Biochemist: Which surface does the binder cover on this nuclear transport factor 2 family protein from Providencia?

The target sequence is: MTNAQWVTQALNVVLGEDIGSLSVAKQYFSDKYIQVVDGKQINFNEFIAHLQVLKEATESIVITIKSIAEGDGCVHTQHLAKATKKDGSISEFEVFACFQIEDGKIIGHVFNPVINL

The starting 70-residue minibinder is: MDKEYKNLSKEEWIKLMAETLKDEYDDPEELKKVYDLLKSTNRDFYSDKDYEIIKDIFKNNPGFYLLFLQ

In silico complex, binder last:
Amino acid sequence: MTNAQWVTQALNVVLGEDIGSLSVAKQYFSDKYIQVVDGKQINFNEFIAHLQVLKEATESIVITIKSIAEGDGCVHTQHLAKATKKDGSISEFEVFACFQIEDGKIIGHVFNPVINL
Amino acid sequence: MDKEYKNLSKEEWIKLMAETLKDEYDDPEELKKVYDLLKSTNRDFYSDKDYEIIKDIFKNNPGFYLLFLQ
């Protein structure tokens, strides 16, 4: 399984099908995971806590990968995140993201700017 | 129902991202904030060459070009 395939699976499972599941997230993400969003650094526990808030606010989230590129030890994605909220309203975002991979686990993730569609 | 995505080189992806962001952030002040954020938070993912590509594409916004000359 390539790093691109691994990240694709992680996005669909951890941010989609099983959003908020600690045990599922640990399969793809390192316990040393660091995420940088808007210049703020958060760790794995904070990341999963944010996913649990997002799960409570949504009925579903569907990820669609538009493009992917492999770098040295990293993966770059352009993907859509379509969130259906519990009141039935829909928000869709285009996301440019970078994932750092070490020893088969995601150890870093940077959310590039998000475009509301 | 085949789900297809484009497999790009890193350089192609950088160009795609930069063109998309340049088009989305029409306000040169907002585009500059995007550029500064990319530089400050993504140093482990982008080379100096990648940042030059992004900057060159963003300079096609005339207001950004003027802000960057400072």

Structural biologist: It lies mostly across the target's strands and a loop near the C-terminus. Binder residues Y5, K6 and L8 run along target residues 65 to 68, its first helix covers F96, and its second helix and following loop reach the region around N112. All structures and outcomes here are computed, not measured.

Biochemist: What does E24R/L37F do to the binder?

Structural biologist: Predicted affinity is essentially unchanged, so the starting design remains the baseline. In the first helix, R24 rests on the target's I115 as E24 did. In the second, F37 keeps the target's D38 and also reaches N112 and P113, without evident benefit.

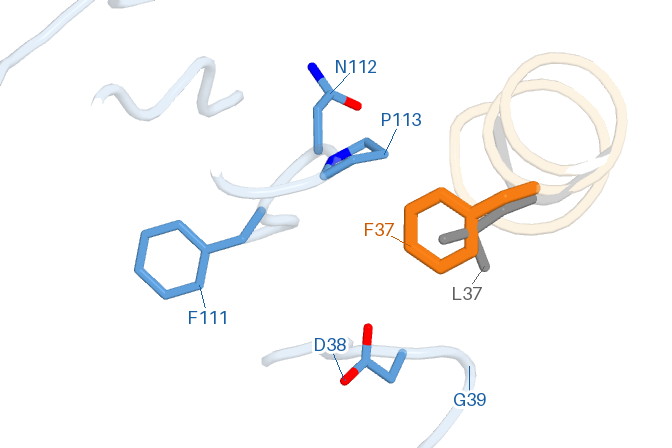
L37F near target D38, N112 and P113, with the old side chain gray, the new one orange and target residues blue. The close-ups each come from a single predicted structure, whose polar contacts are dashed; the text goes by what most predictions agree on, which may be fewer bonds.

Biochemist: And Y5F/F45N/F68R?

Structural biologist: Predicted affinity decreases sharply, and no reliable pose emerges. Binder Y5 lay against target I65, K66 and I68, while F68 had no steady contact. F45 covered target C74, C98, Q100 and V110, a largely nonpolar patch that may suit asparagine poorly, though the three replacements cannot be separated.

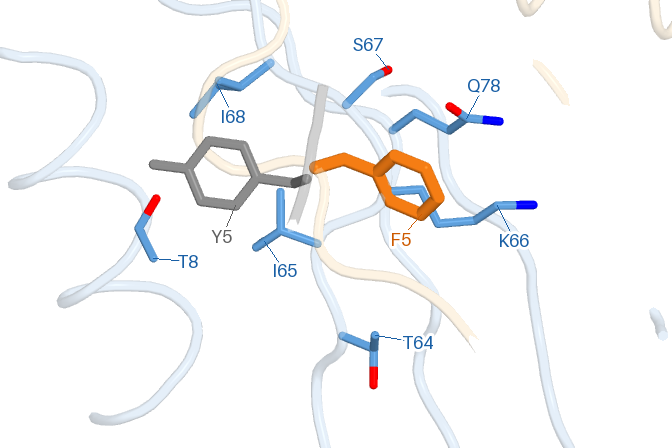
Y5F laid onto the earlier pose, near target I65, K66 and I68.

Biochemist: How does L38M/F45Y fare?

Structural biologist: It is expected to bind about as well as the baseline, which stays. Y45 preserves the ring's contacts, adds target G108 and hydrogen-bonds to the backbone of H109. M38 only grazes target N112, where leucine packed, so gains and losses may cancel.

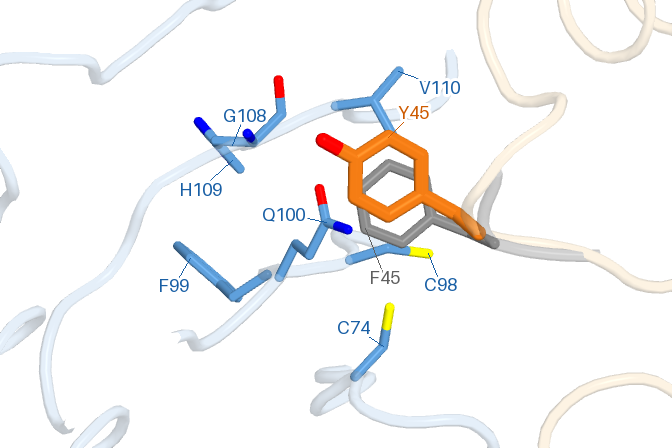
F45Y among target C74, C98, Q100, H109 and V110.

Biochemist: What about Y25R/L37F?

Structural biologist: This is expected to be a much weaker binder. The pose shifts, position 37 moves from target D38 to V110, and binder T41 loses target V36. Since L37F was tolerated earlier, Y25R is the likelier cause. Tyrosine only brushed target P113 and V114, so its contacts explain little.

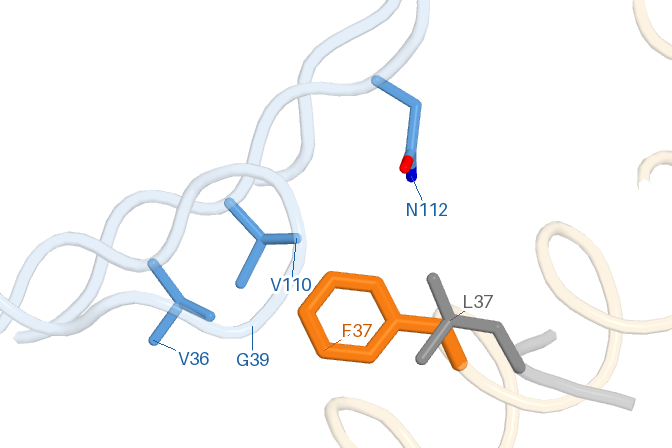
L37F near target V110 and N112, with the old binder laid onto the new pose.

Biochemist: What happens with L8F/T41H?

Structural biologist: Predicted affinity decreases greatly, with no dependable pose. Binder L8 sat against target S67 and made a backbone hydrogen bond with I68, while T41 touched V36. A bulky ring at 8 might disturb that backbone pairing, but this round cannot assign blame.

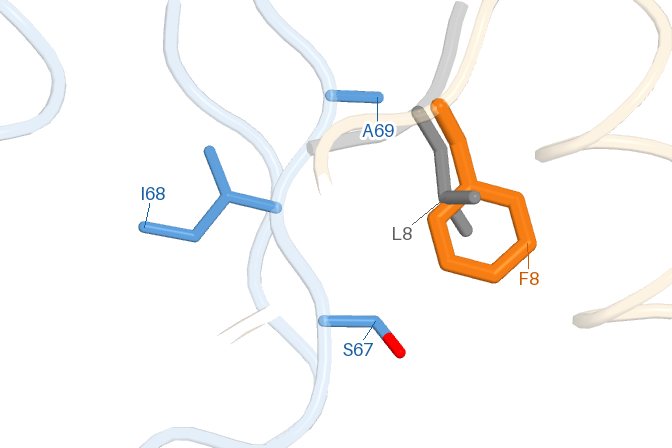
L8F beside target S67, I68 and A69.

Biochemist: And Y5K/L38I?

Structural biologist: Predicted affinity holds steady, and the baseline is kept. K5 still lies on target I65 and I68 but loses K66, and I38 scarcely reaches N112. Binder Y25 and L37 gain contact with target P113. A ring at 5 seems dispensable, perhaps because lysine's carbon chain can substitute.

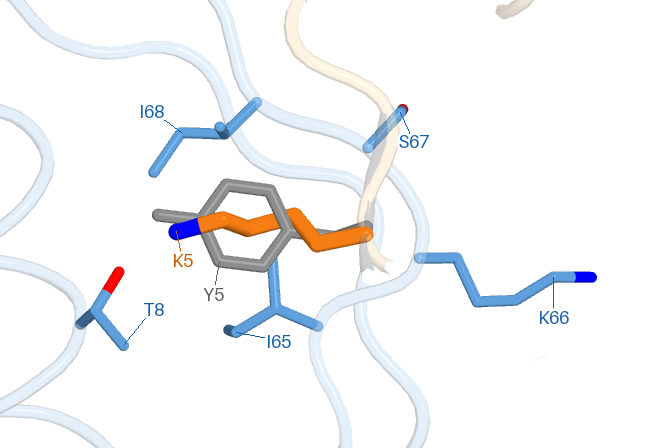
Y5K alongside target I65, K66 and I68.

Biochemist: What comes of W13S/V34K?

Structural biologist: A far weaker binder is expected, and it cannot be placed with confidence. Binder W13 covered target A69, H76, T77 and F96, and V34 met P113. Serine would leave much of that area uncovered and lysine puts charge at a nonpolar contact; either could be costly.

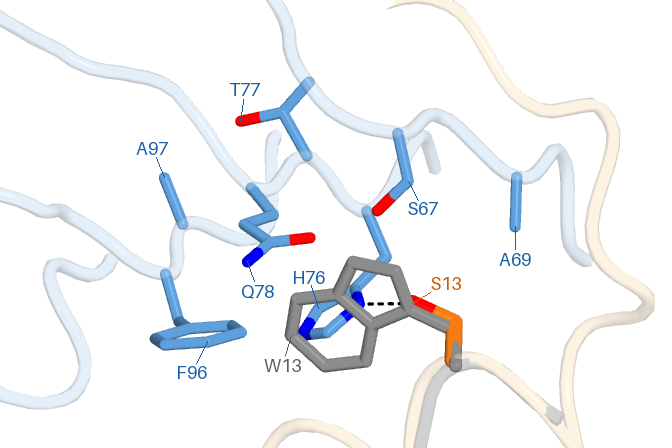
W13S facing target A69, H76, T77 and F96.

Biochemist: How about M17R/E24P/L37P?

Structural biologist: Predicted affinity decreases steeply, leaving no trustworthy pose. The old side chains touched target F96, I115 and D38, respectively. Both prolines fall in helices, where they can break backbone hydrogen bonding, and arginine brings charge to an aromatic contact.

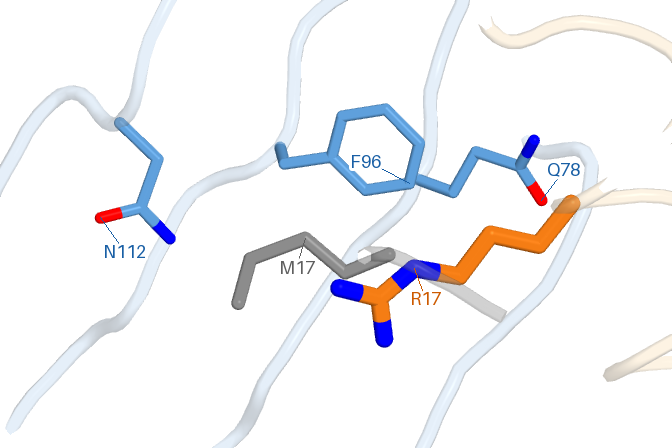
M17R laid onto the earlier pose, near target Q78, F96 and N112.

Biochemist: And F45L/Y46L?

Structural biologist: The variant is expected to be a much weaker binder, with its placement uncertain. It removes both F45's ring and that of Y46, which lay on target H76 and C98 and hydrogen-bonded to N112. Leucine has neither a flat face nor a hydroxyl, so being nonpolar is apparently insufficient in this loop.

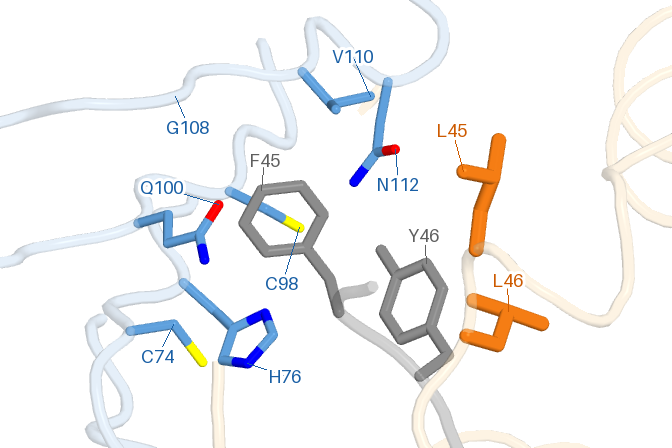
F45L/Y46L laid onto the earlier pose, near target H76, C98, V110 and N112.

Biochemist: What does L21Y/T41H give?

Structural biologist: Predicted affinity increases, and this becomes the baseline. Y21 keeps leucine's contacts with target P113 and I115, adds F96 and hydrogen-bonds to the P113 backbone. H41 extends from target V36 to D38 and G39, hydrogen-bonding to the G39 backbone. Binder L37 trades target D38 for P113.

Both new rings combine packing with a polar bond, and either may help. T41H also accompanied L8F, so that earlier decrease now points more toward position 8.

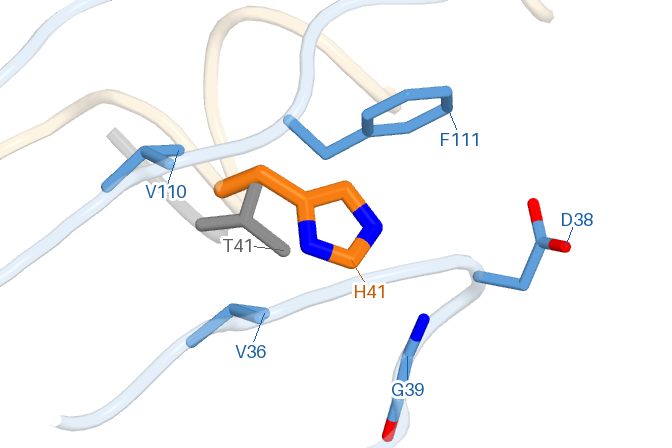
T41H beside target V36, D38 and G39.

Biochemist: From there, what about W13Q/H41Y?

Structural biologist: There is a large decrease in predicted affinity, and no pose is convincing. Glutamine removes the aromatic surface over target H76 and F96, while tyrosine may be unable to reproduce histidine's bond to target G39.

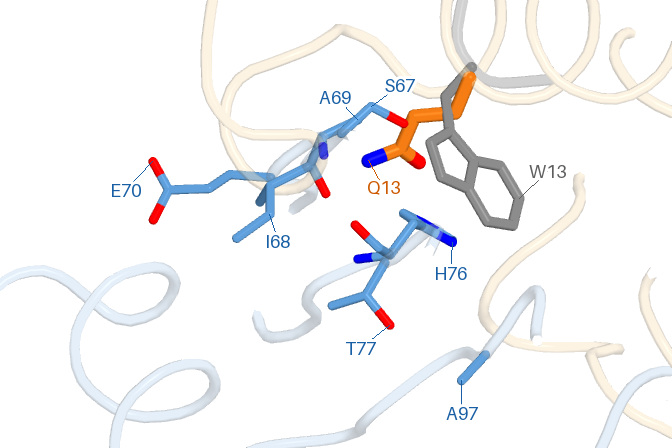
W13Q laid onto the earlier pose, near target A69, H76 and T77.

Biochemist: And W13F/E24R/L37F?

Structural biologist: This is expected to be a stronger binder, and all three replacements enter the baseline. F13 retains tryptophan's partners and adds target Q78. R24 stays on I115 and forms a salt bridge with target E94, which glutamate could not. F37 spreads from P113 onto V110 and N112, while binder H41 loses target D38.

E24R/L37F made no difference in the starting design, so the gain may come from F13 or from that pair fitting better alongside Y21 and H41.

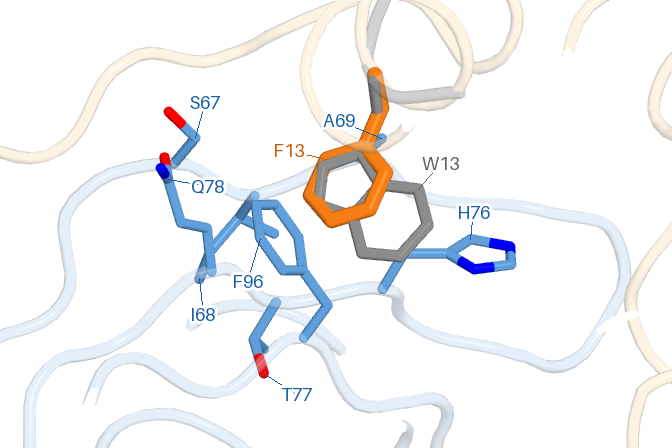
W13F against target A69, H76, T77, Q78 and F96.

Biochemist: How does L16R/N42L turn out?

Structural biologist: Predicted affinity decreases markedly. R16, in the first helix, packs on target S67 and hydrogen-bonds to Q78, both of which leucine only skimmed. In the loop, L42 touches target C98, V110 and N112 but gives up asparagine's hydrogen bond to N112. Burying that target amide without its partner could outweigh the added packing.

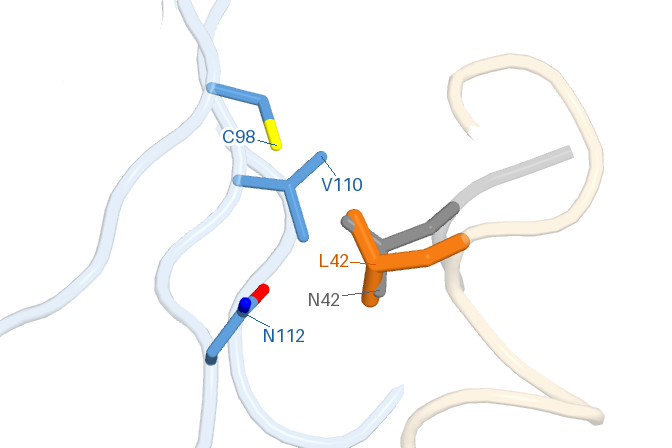
N42L next to target C98, V110 and N112.

Biochemist: What about D44P/Y65K?

Structural biologist: A weaker binder is expected. Neither original residue had a steady target contact; P44 just brushes target Q100, and K65, in the fourth helix, stays clear. Binder F45 exchanges target F99 for H109, and K10 gains a salt bridge with target D72. These contacts do not explain the decrease, which might reflect the binder's own fold.

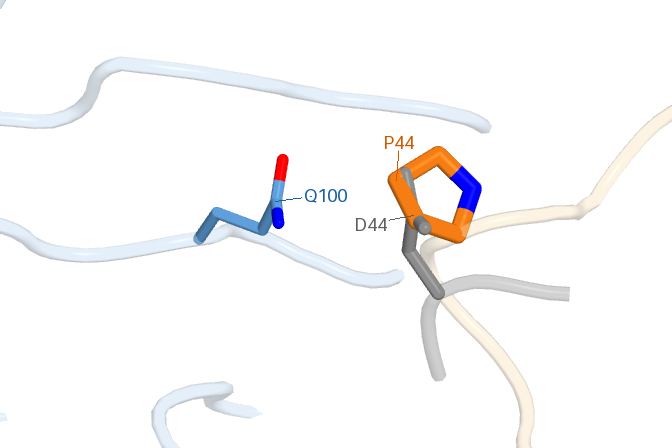
D44P near target Q100.

Biochemist: And D2S/L16R?

Structural biologist: Predicted affinity barely moves, so the baseline stands. Position 2 has no steady contact either way. R16 again meets target S67 and bonds to Q78, but lies near the like charge of K66, possibly offsetting that. Its tolerance here suggests N42L caused the earlier decrease.

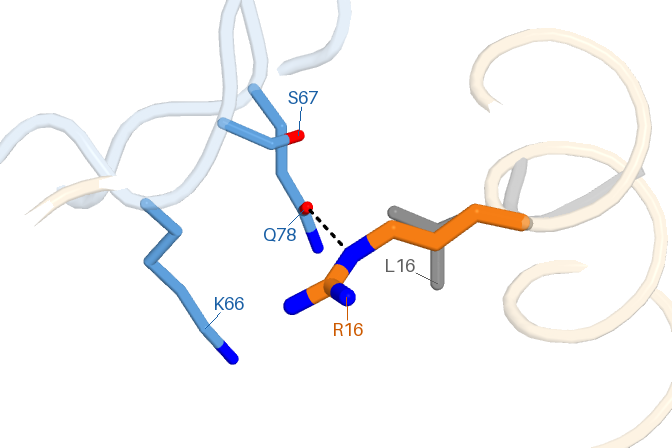
L16R near target K66, S67 and Q78.

Biochemist: What is the result of K6I/Y21F?

Structural biologist: It is expected to be a far weaker binder. I6 keeps the backbone bond to target I68 but loses the one to K66, along with contact with S67. F21 retains its packing but has no hydroxyl for the target's P113 backbone. Either missing hydrogen bond could matter.

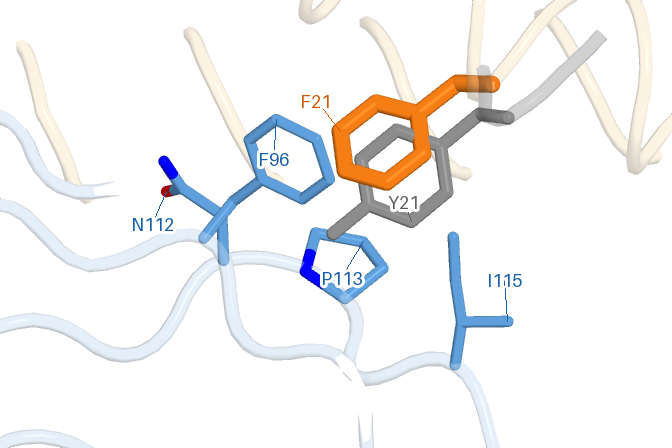
Y21F among target F96, P113 and I115.

Biochemist: And K6Y/F37A/L38N?

Structural biologist: Predicted affinity decreases heavily, and no pose is secure. Binder K6 paired with the target's strand, F37 covered V110, N112 and P113, and L38 packed on N112. Alanine and asparagine offer much less nonpolar surface there, although tyrosine at 6 could also be responsible.

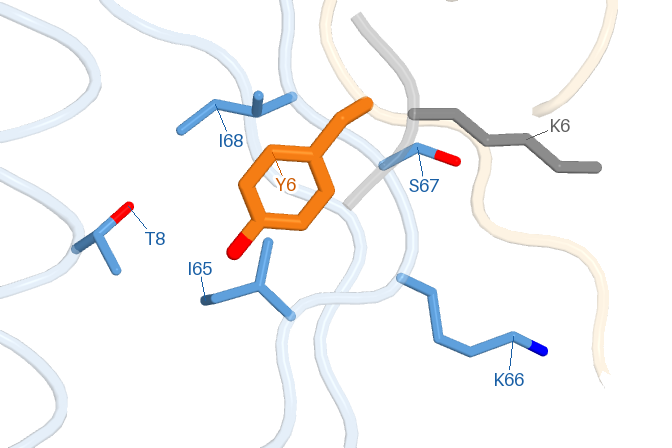
K6Y beside target K66, S67 and I68.

Biochemist: Which design is best overall?

Structural biologist: The one carrying W13F/L21Y/E24R/L37F/T41H. It is expected to be a much stronger binder than the start, and its interface is modelled with confidence.

Its sequence is: MDKEYKNLSKEEFIKLMAETYKDRYDDPEELKKVYDFLKSHNRDFYSDKDYEIIKDIFKNNPGFYLLFLQ

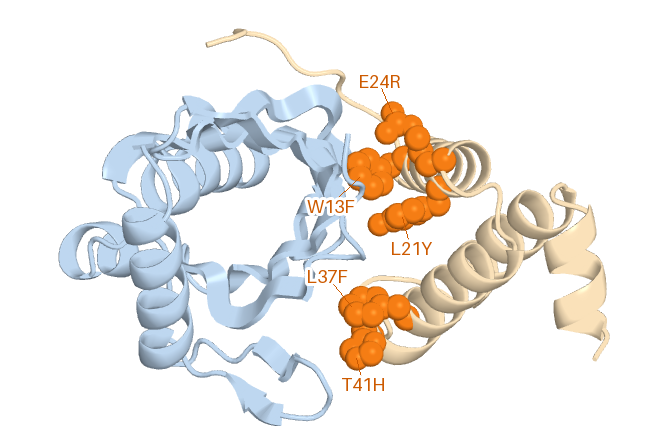
The final complex, with the target pale blue, the binder pale orange and side chains that differ from the start as orange spheres.

Biochemist: So what does this target want from a binder?

Structural biologist: The predictions favor backbone pairing with target K66 and I68, with lysine at binder position 6 and leucine at 8. They favor an aromatic residue at 13 over target H76 and F96, with M17 and T20 also covering F96. Around the target's C-terminal loop, the preferred binder has Y21 bonding to P113, R24 pairing with E94, and nonpolar side chains at 34, 37 and 38. Histidine at 41 came with a gain, though it is not among the final design's main contacts. The binder's loop does best with rings at 45 and 46 over target C98, and with N42 and Y46 hydrogen-bonding to N112.

Because replacements came in groups, these preferences are inferences. The predictions argue against small or polar residues at 13, prolines within helices, trading hydrogen bonds for nonpolar contact, and assuming that residues with little target contact, such as binder Y25, are free to change.